# Shaping a nanobody against a clostridial DUF2087 protein

The target is a DUF2087 domain-containing protein from Clostridia: MLFERGLAMIKDKYKVTKEESEKVFINYFKVENGNEILSTLPSKEKKKVIVLKYIMKNFEASKKYDYKQINRKLKEIYSDYATIRRHLIDYGFMERTRDCKYYWVNERM

The starting binder is a nanobody (VHH): QVQLQESGGGLVQPGGSLRLSCAASGTLSDYLVLGWYRQAPGKERELVASITSKGKTQYAESVEGRFTISRDNVKNTLYLQMNSLKPEDTAMYYCRDLWEFSWGQGTQVTVSS

A model of the two together, with the target as the first chain:
Amino acid sequence: MLFERGLAMIKDKYKVTKEESEKVFINYFKVENGNEILSTLPSKEKKKVIVLKYIMKNFEASKKYDYKQINRKLKEIYSDYATIRRHLIDYGFMERTRDCKYYWVNERM
Amino acid sequence: QVQLQESGGGLVQPGGSLRLSCAASGTLSDYLVLGWYRQAPGKERELVASITSKGKTQYAESVEGRFTISRDNVKNTLYLQMNSLKPEDTAMYYCRDLWEFSWGQGTQVTVSS
């Protein structure tokens, strides 16, 4: 089964409003020492893709991150960073090399 | 598709003050979470302060008590009042809608004697 792109799910499938996105931010994130910390990963797909989109602001569109760099950044956000990393790939927010050595922002609309 | 333009940066001595402004080129949404970020040379961008549509604020520990974020929905503008500035506050400052990916060009703040 192919995963739908999370941005397409936000825009077209769920038609997420800015009101809904703000409620998810308020309910799932807190700010500590300049970092936006995720308190829990939503189980429902709609809220999950919203959370993943918020997490993407921590990455620059022009950069490639090696495995240690992406894990370090995600660990500052959530303790189960491996699950977040997998979801970012599965929902198409990020891409990686087949050997999982490098990761980057997926810039397709 | 709100575009944000930062202004108000400059050169200031330690202990001084600056007020940064962030003017929206479109209409700000009632439910827009807004924030100020900064990036010093060789460092990653960090969130300095955020404000919700209802006015709830959050601050990085390094600036709490010295900086104040506010929004004026009538003027469609986000502000960052920076007091008691220190050399470590030297950075490019960016305002951003936390929901969107895009960044502006920023406004430079330099704190030096």
């Amino acid at each position: 089964m192919l995963f739908e792109r999370g941005l397409a799910m936000i825009k077209d499938k769920y038609k997420v409003t800015k009101e809904e996105s703000e409620k998810v931010f308020i309910n799932y994130f807190k700010v500590e020492n300049g970092n936006e910390i995720l308190s829990t990963l939503p189980s429902k797909e709609k809220k999950k893709v919203i959370v993943l989109k918020y997490i993407m602001k921590n990455f620059e569109a022009s950069k490639k991150y090696d495995y240690k760099q992406i894990n370090r950044k995600l660990k500052e956000i959530y303790s189960d960073y491996a699950t977040i990393r997998r979801h970012l790939i599965d929902y198409g927010f990020m891409e990686r090399t087949r050997d999982c050595k490098y990761y980057w922002v997926n810039e397709r609309m | 598709q709100v575009q944000l333009q930062e202004s108000g940066g400059g050169l200031v001595q330690p202990g001084g003050s600056l007020r940064l402004s962030c003017a929206a080129s479109g209409t700000l949404s009632d439910y827009l979470v807004l924030g100020w970020y900064r990036q010093a040379p060789g460092k990653e961008r960090e969130l300095v302060a955020s404000i919700t549509s209802k006015g709830k604020t959050q601050y990085a520990e390094s600036v709490e008590g010295r900086f104040t974020i506010s929004r004026d929905n009538v003027k469609n503008t986000l502000y960052l009042q920076m007091n008691s500035l220190k050399p470590e506050d030297t950075a490019m400052y960016y305002c951003r809608d936390l929901w969107e990916f895009s960044w502006g060009q920023g406004t430079q703040v330099t704190v030096s004697s």

The site is mostly helical. The target offers hydrophobic surface at Ile10, Phe25, Ile26, Ile50, Tyr54 and Met56, charges at Lys18, Glu22, Lys53 and Lys57, and strands carrying Val31 and Glu36. Both chains are numbered sequentially, without an antibody scheme.

All structures and outcomes here are computational predictions, and none is a laboratory measurement. Each step changes the parent, meaning the best design so far, and is compared with it.

## 1. Changes across CDR1 and CDR3

This step changes tyrosine 31 to lysine, leucine 32 to glycine, arginine 96 to glutamate and leucine 98 to histidine. In the parent, Tyr31 and Leu32 rest against target Lys18, Arg96 touches target Lys57 and hydrogen-bonds to its backbone, and Leu98 sits on target Phe25.

The variant is predicted to bind better and becomes the parent. Its His98 keeps target Phe25, adds Tyr54 and Lys57, and hydrogen-bonds to Glu36, while the other new residues only graze the target. Binder Ser29 and Tyr37 gain hydrogen bonds to target Lys18 and Lys57, respectively, and binder Glu44 loses a salt bridge to target Lys73. Histidine's polar ring plausibly suits this mix of aromatic and charged neighbours, though the step isolates no single change.

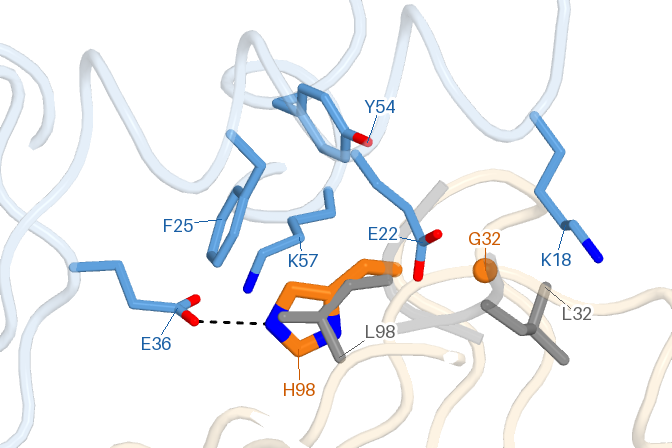
Leucine 98 to histidine and leucine 32 to glycine, old side chains gray and new orange, with target Lys18, Glu22, Phe25, Glu36, Tyr54 and Lys57 in blue. Only one of the repeated predictions is pictured each time, with dashes for its possible hydrogen bonds; the text goes by what most predictions agree on, which may be fewer bonds.

## 2. Lysine 56 to isoleucine

Lys56 in CDR2 lies against target Ile26. Isoleucine here is expected to help, and it is carried forward. A hydrocarbon side chain seems a sensible neighbour for Ile26, but the new contact is faint, so packing doesn't explain the gain.

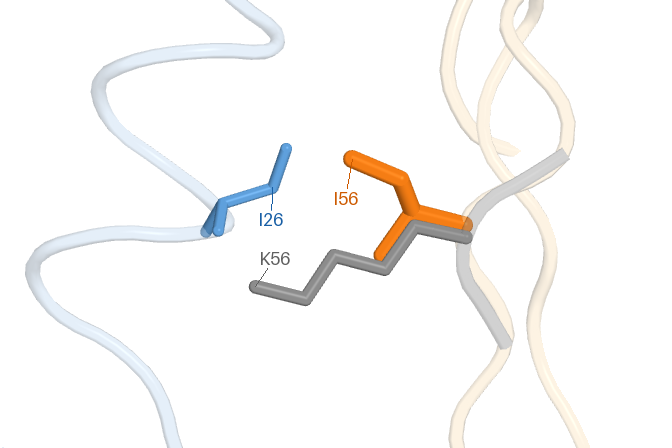
Lysine 56 to isoleucine, beside target Ile26.

## 3. Glutamine 58 to asparagine

Gln58 in CDR2 leans on target Val31, and asparagine shortens it by one carbon. The change is predicted to diminish binding, so the parent stays. Asn58 still reaches Val31, but binder Val33 loses contact with target Glu22. Perhaps the shorter side chain alters how the nanobody sits.

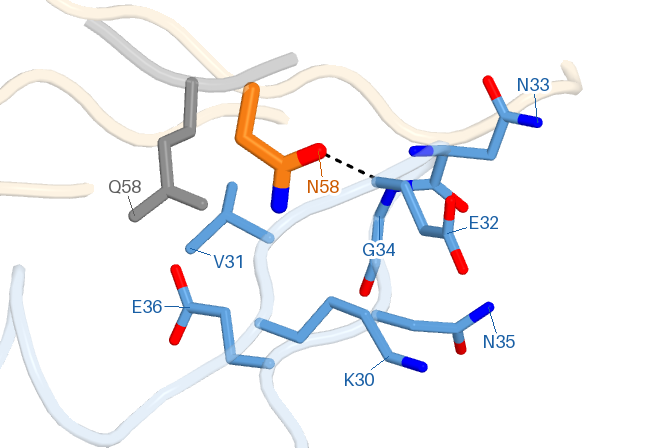
Glutamine 58 to asparagine, with target residues Lys30 through Glu36.

## 4. Glycine 32 to valine

Gly32 in CDR1 only brushes target Lys18 and Glu22. Valine is expected to reduce affinity sharply and is dropped.

It does fit against both residues, and binder Thr52 and Lys54 gain hydrogen bonds to Glu22. However, binder Val33 comes off Glu22, and binder Tyr37 loses a hydrogen bond to target Glu36. A branched, nonpolar side chain may sit awkwardly between these charges and disturb its neighbours.

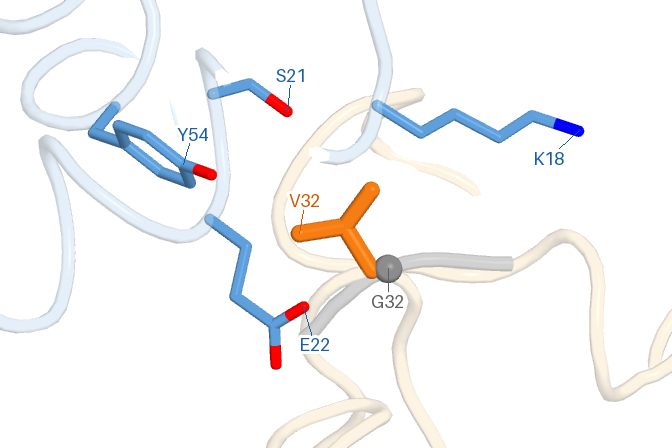
Glycine 32 to valine, among target Lys18, Ser21, Glu22 and Tyr54.

## 5. Changes along CDR1

The changes are aspartate 30 to glutamate, lysine 31 to serine, glycine 32 to leucine and valine 33 to leucine. The parent's residues 30 to 32 skim target Lys18, with Gly32 also near target Glu22, while its Val33 rests on target Glu22 and Phe25.

This combination is predicted to bind far worse and is discarded. Binder Ser31 meets target Lys18 and Glu19, Leu32 meets Lys18, and Leu33 meets Phe25 and Tyr54. Salt bridges appear elsewhere, but binder Ser29 loses its bond to target Lys18, and binder His98 packs less against target Glu36. Extra bulk in the loop is one possible cause.

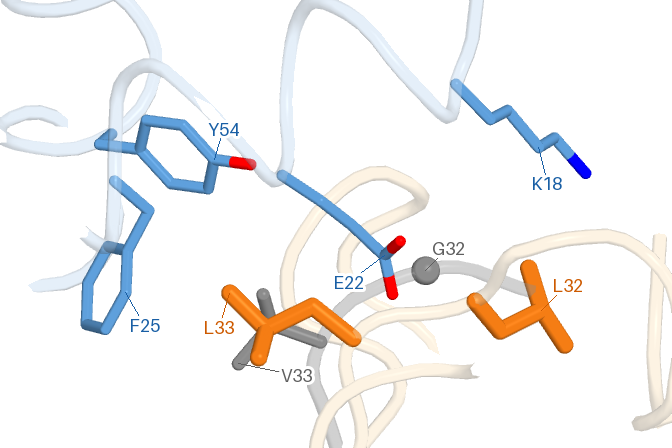
Valine 33 to leucine and glycine 32 to leucine, with target Lys18, Glu22, Phe25 and Tyr54.

## 6. Aspartate 30 to tyrosine

Asp30 in CDR1 makes only glancing contact with target Lys18. Tyrosine is expected to hurt badly, with no reliable placement of the nanobody, so aspartate stays. So light a contact doesn't explain the loss, although aspartate might support the loop's shape or attract the lysine from a distance.

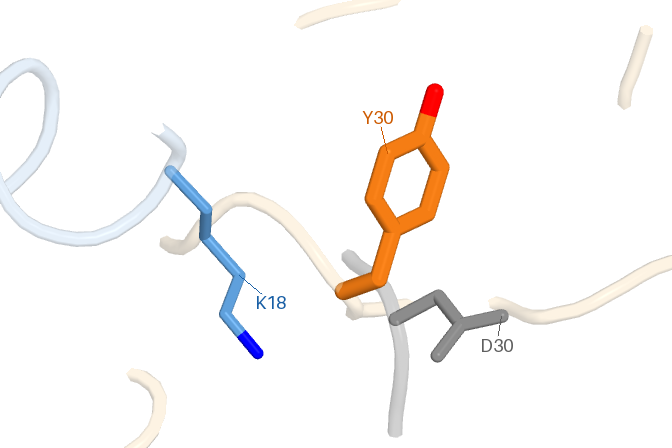
Aspartate 30 to tyrosine, overlaid on the parent's pose near target Lys18.

## 7. Changes at positions 29, 32 and 101

This step combines serine 29 to glycine, glycine 32 to asparagine and phenylalanine 101 to tryptophan. In the parent, Ser29 bonds through its backbone to target Lys18, Gly32 grazes target Lys18 and Glu22, and Phe101 in CDR3 covers target Lys53, Met56 and Lys57.

Together the changes are predicted to boost binding, and all are kept. Gly29 retains the backbone bond. Asn32 hydrogen-bonds to target Ser21 and Tyr54 and lies against Glu22. Trp101 keeps the old ring's contacts, reaches target Met109 and bonds to the backbone of Lys53. Binder Ser50 also gains a hydrogen bond to target Glu36. The added polar contacts probably contribute, but this step alone cannot say which.

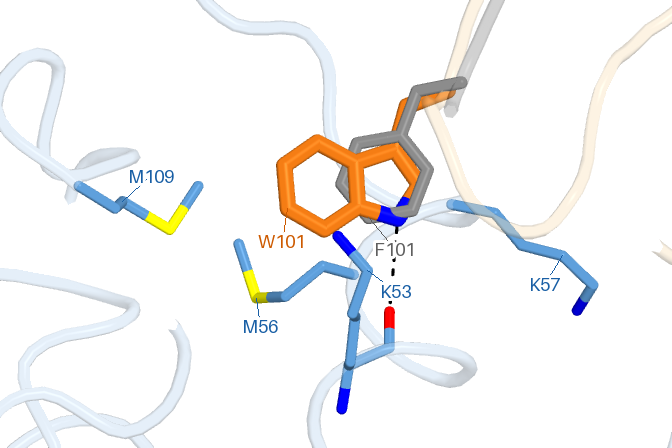
Phenylalanine 101 to tryptophan, with target Lys53, Met56, Lys57 and Met109.

## 8. Tryptophan 101 to methionine

Binder Trp101 spans target Lys53, Met56, Lys57 and Met109. With methionine, predicted binding is essentially unchanged, and the parent keeps tryptophan. Met101 gives up Lys53, including the hydrogen bond, but holds the rest. That suggests hydrophobic coverage matters more here than the bond does.

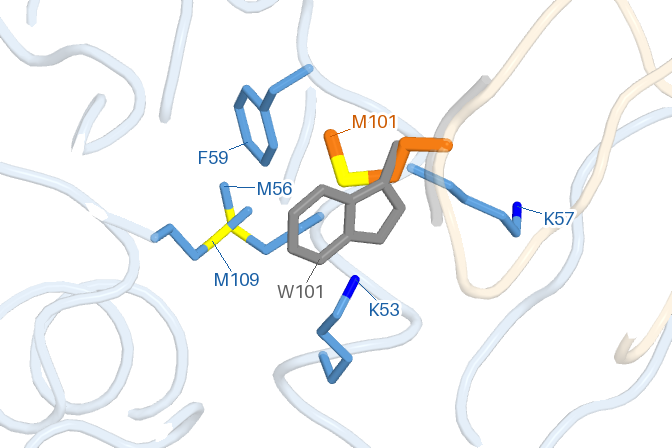
Tryptophan 101 to methionine, with target Lys53, Met56, Lys57, Phe59 and Met109.

## 9. Glutamine 58 to valine

The parent's Gln58 still rests on target Val31. A large drop in affinity is expected with valine, which yields no dependable pose and is rejected. Since asparagine also falls short, glutamine's reach may matter more than matching a hydrophobic neighbour.

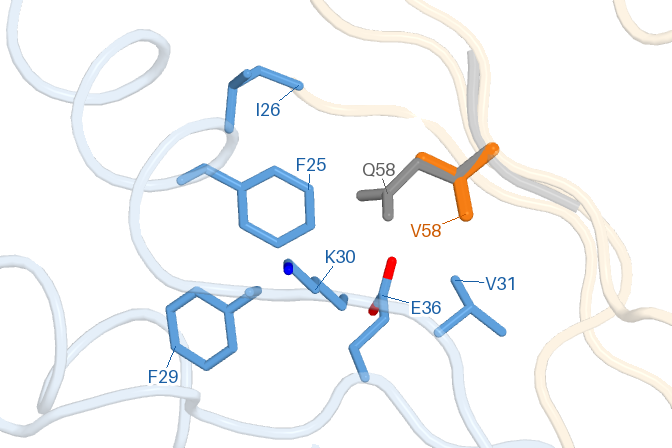
Glutamine 58 to valine, overlaid on the parent's pose near target Phe25, Ile26, Val31 and Glu36.

## 10. Tyrosine 59 to glutamine

Tyr59 in CDR2 sits at the edge of the interface, just brushing target Val31. Glutamine is expected to enhance affinity, and this variant becomes the parent. Gln59 touches Val31 just as lightly, so the contacts offer no explanation.

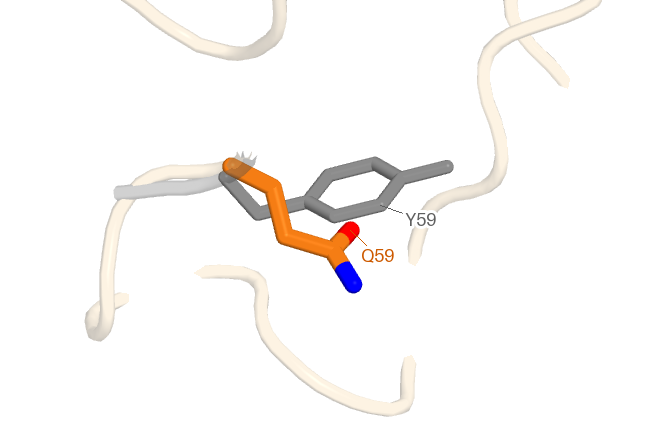
Tyrosine 59 to glutamine, with no target residue close enough to draw.

## 11. Valine 33 to serine

Val33 in CDR1 nestles against target Glu22, Phe25 and Tyr54, and its backbone hydrogen-bonds to Glu22. The serine variant is predicted to bind much worse, and no trustworthy complex emerges, so valine remains. Serine could make the same backbone bond, which points to lost nonpolar packing against the aromatic rings as the likely cost.

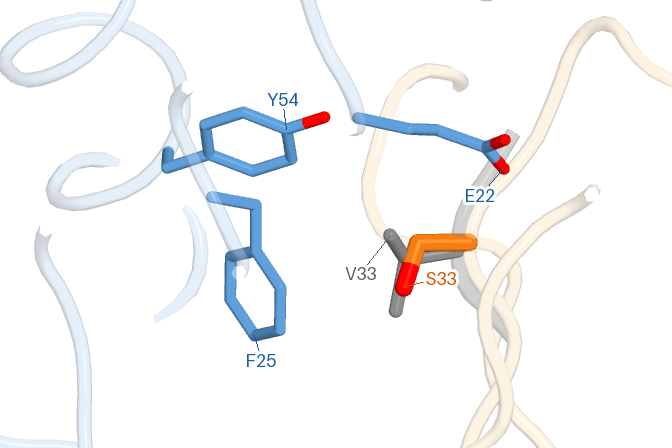
Valine 33 to serine, overlaid on the parent's pose with target Glu22, Phe25 and Tyr54.

## 12. Changes in all three CDRs

Here the changes are asparagine 32 to leucine, valine 33 to lysine, isoleucine 56 to leucine and tryptophan 99 to glutamate. The parent's Asn32 bonds to target Ser21 and Tyr54, its Val33 contacts target Glu22, Phe25 and Tyr54, and its Ile56 now rests on target Ile26. Its Trp99 lies among target Ile10, Ser21, Ile50, Lys53 and Tyr54.

The set is predicted to diminish binding severely and is dropped. There is no credible pose to inspect. Putting charges at the well-packed positions 33 and 99 is a likely problem, but the blame cannot be divided.

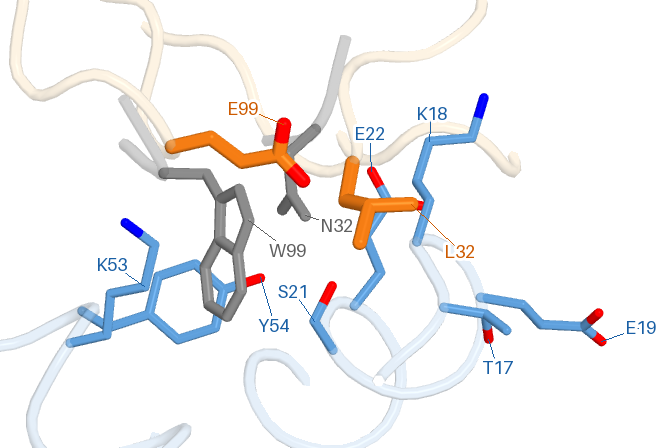
Tryptophan 99 to glutamate and asparagine 32 to leucine, overlaid on the parent's pose near target Ser21, Glu22, Lys53 and Tyr54.

## 13. Asparagine 32 to glycine

This reverses one change from step 7, removing the amide that bonds to target Ser21 and Tyr54. The reversal is expected to hurt, so asparagine stays.

Gly32 merely skims target Lys18 and Glu22. Binder Val33 loses target Tyr54, and binder Tyr37 replaces Ser50 in bonding to target Glu36. Asn32 therefore contributes on its own in these predictions, probably by tying CDR1 to the target's hydroxyl groups.

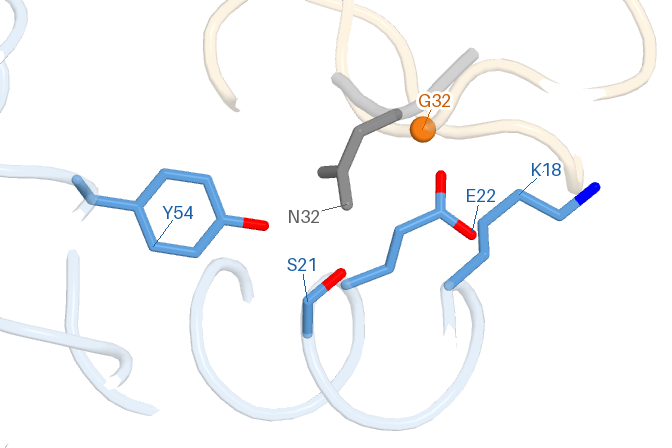
Asparagine 32 to glycine, with target Lys18, Ser21, Glu22 and Tyr54.

## 14. Tryptophan 101 to glutamine

Binder Trp101 covers target Met56 and Met109 along with Lys53 and Lys57. Glutamine is expected to reduce affinity greatly, leaves the pose uncertain and is not kept. It is about the size of the tolerated methionine, so its polarity is the likelier problem on this greasy patch.

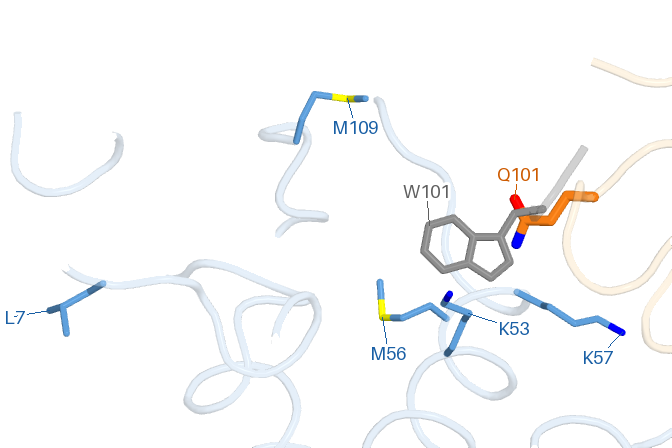
Tryptophan 101 to glutamine, with target Leu7, Lys53, Met56, Lys57 and Met109.

## 15. Aspartate 30 to threonine

Binder Asp30 remains at the fringe of target Lys18. With threonine the design is predicted to bind far worse and cannot be placed reliably, so the parent stands. A small replacement fares like the large tyrosine, which argues against bulk alone. Charge or loop shape could be responsible, but the contacts don't settle it.

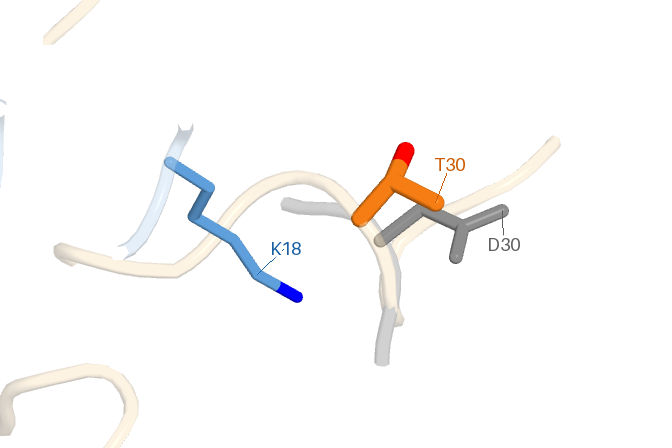
Aspartate 30 to threonine, overlaid on the parent's pose beside target Lys18.

## 16. Histidine 98 to leucine

His98 in CDR3 contacts target Phe25, Tyr54 and Lys57 and hydrogen-bonds to Glu36. Restoring the starting leucine is expected to hurt substantially, and histidine is retained.

The nanobody shifts, and its Leu98 backbone now bonds to target Lys11. Binder Asn32 loses its bond to target Tyr54, and binder Val33 its bond to target Glu22. Histidine seems to hold the binder in register, so losing it affects CDR1 too.

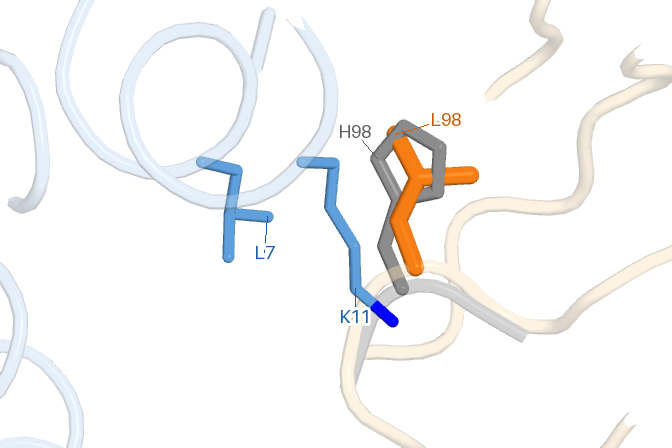
Histidine 98 to leucine, with the parent overlaid on the variant's pose near target Leu7 and Lys11.

## 17. Histidine 98 to glutamate

This change puts an acid where binder His98 meets target Glu36, Phe25, Tyr54 and Lys57. It is predicted to diminish binding steeply, gives no convincing pose and is discarded. Glutamate could in principle pair with Lys57, but it probably repels Glu36 and, like leucine, lacks the polar ring.

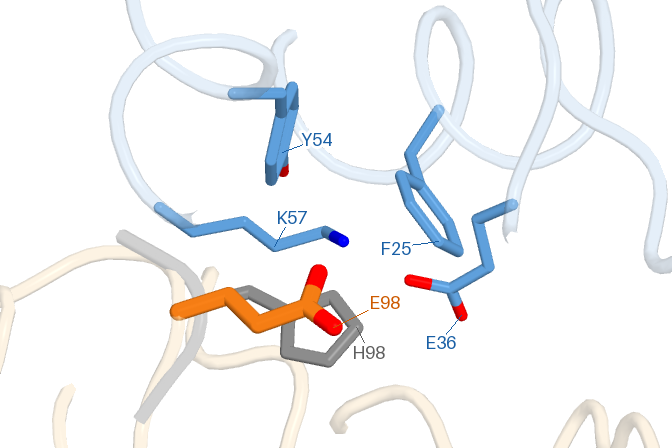
Histidine 98 to glutamate, overlaid on the parent's pose with target Phe25, Glu36, Tyr54 and Lys57.

## 18. Asparagine 32 to arginine

Binder Asn32 bonds to target Ser21 and Tyr54 beside the acidic Glu22. Much weaker binding is predicted for arginine, with no well-defined complex, so the parent is unchanged. Despite a possible salt bridge, arginine is probably too long for this spot, and target Lys18 may repel it.

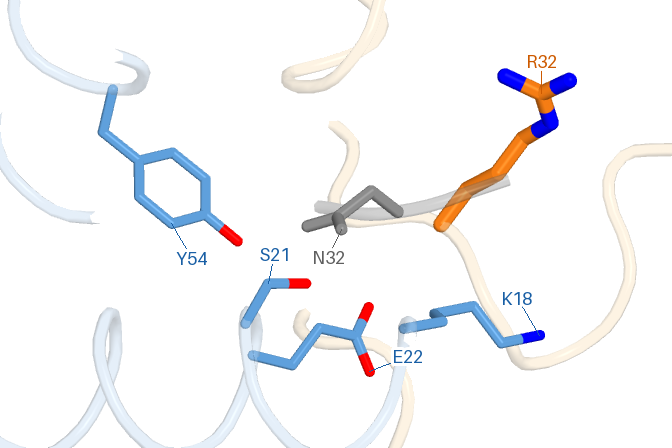
Asparagine 32 to arginine, overlaid on the parent's pose with target Lys18, Ser21, Glu22 and Tyr54.

## 19. Changes at positions 29, 50, 54 and 98

This step changes glycine 29 to serine, serine 50 to threonine, lysine 54 to arginine and histidine 98 to methionine. In the parent, Gly29 bonds to target Lys18, Ser50 and His98 bond to target Glu36, and Lys54 grazes target Glu22. His98 also rests on target Phe25, Tyr54 and Lys57.

The variant is predicted to bind far worse and is set aside. It docks differently, with Thr50 on target Phe3, Arg54 on target Ser62 and salt-bridged to Glu107, and Met98 on target Leu7 and Lys11. Its Ser29 has no consistent partner. The resemblance to step 16 makes the loss of histidine a suspect, though the other changes may contribute.

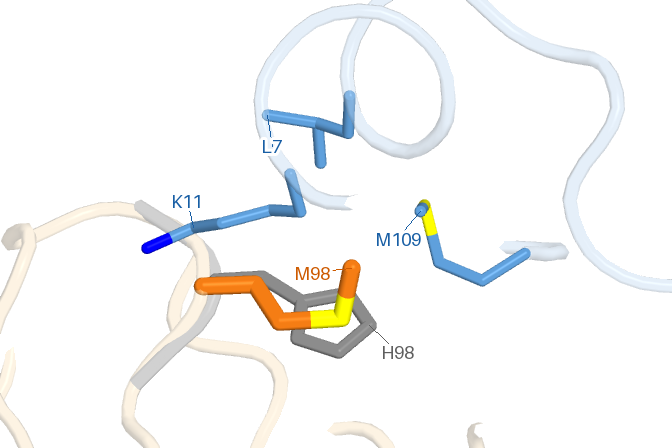
Histidine 98 to methionine, with the parent overlaid on the variant's pose near target Leu7, Lys11 and Met109.

## What this target wants from a binder

The best design overall comes from step 10: QVQLQESGGGLVQPGGSLRLSCAASGTLGDKNVLGWYRQAPGKERELVASITSKGITQQAESVEGRFTISRDNVKNTLYLQMNSLKPEDTAMYYCEDHWEWSWGQGTQVTVSS

It differs from the start by Gly29, Lys31, Asn32, Ile56, Gln59, Glu96, His98 and Trp101. It is predicted to bind far better, with a confidently modelled interface.

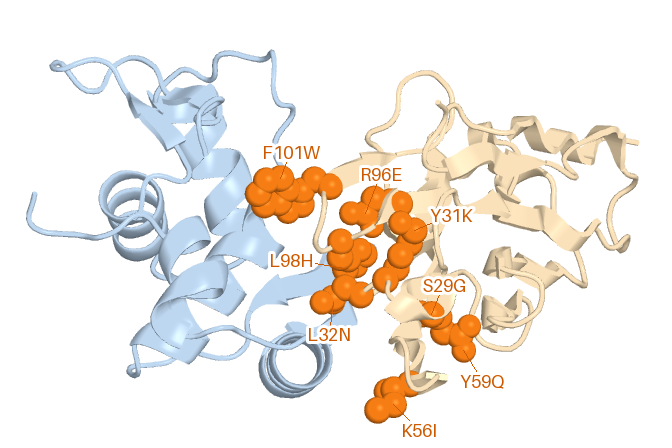
The final complex, target pale blue and binder pale orange, with side chains that differ from the start as orange spheres.

The predictions favor a binder centred on target Phe25 and Tyr54, with hydrogen bonds to the polar residues around them. Binder position 98 does best with histidine, which can both pack on those rings and bond to target Glu36. Position 32 favors the compact amide of asparagine, and position 33 the small hydrophobic side chain of valine.

Binder position 101 prefers a sizeable hydrophobic residue, with tryptophan and methionine about equal. Binder Trp99 stays packed against target Ile10, Ile50 and Tyr54, and framework Leu47 against target Val31 and Glu36. Both look worth keeping, though neither is tested alone. At the binder's rim, the predictions favor Asp30, Ile56, Gln58 and Gln59, for reasons the contacts largely leave open.

In these models, the things to avoid are valine or arginine at 32, serine at 33, glutamine at 101, shorter side chains at 58, and replacing the binder's Asp30 or His98. New contacts alone are a poor guide, since several variants gain hydrogen bonds or salt bridges while disturbing the central interactions, and are predicted to bind far worse.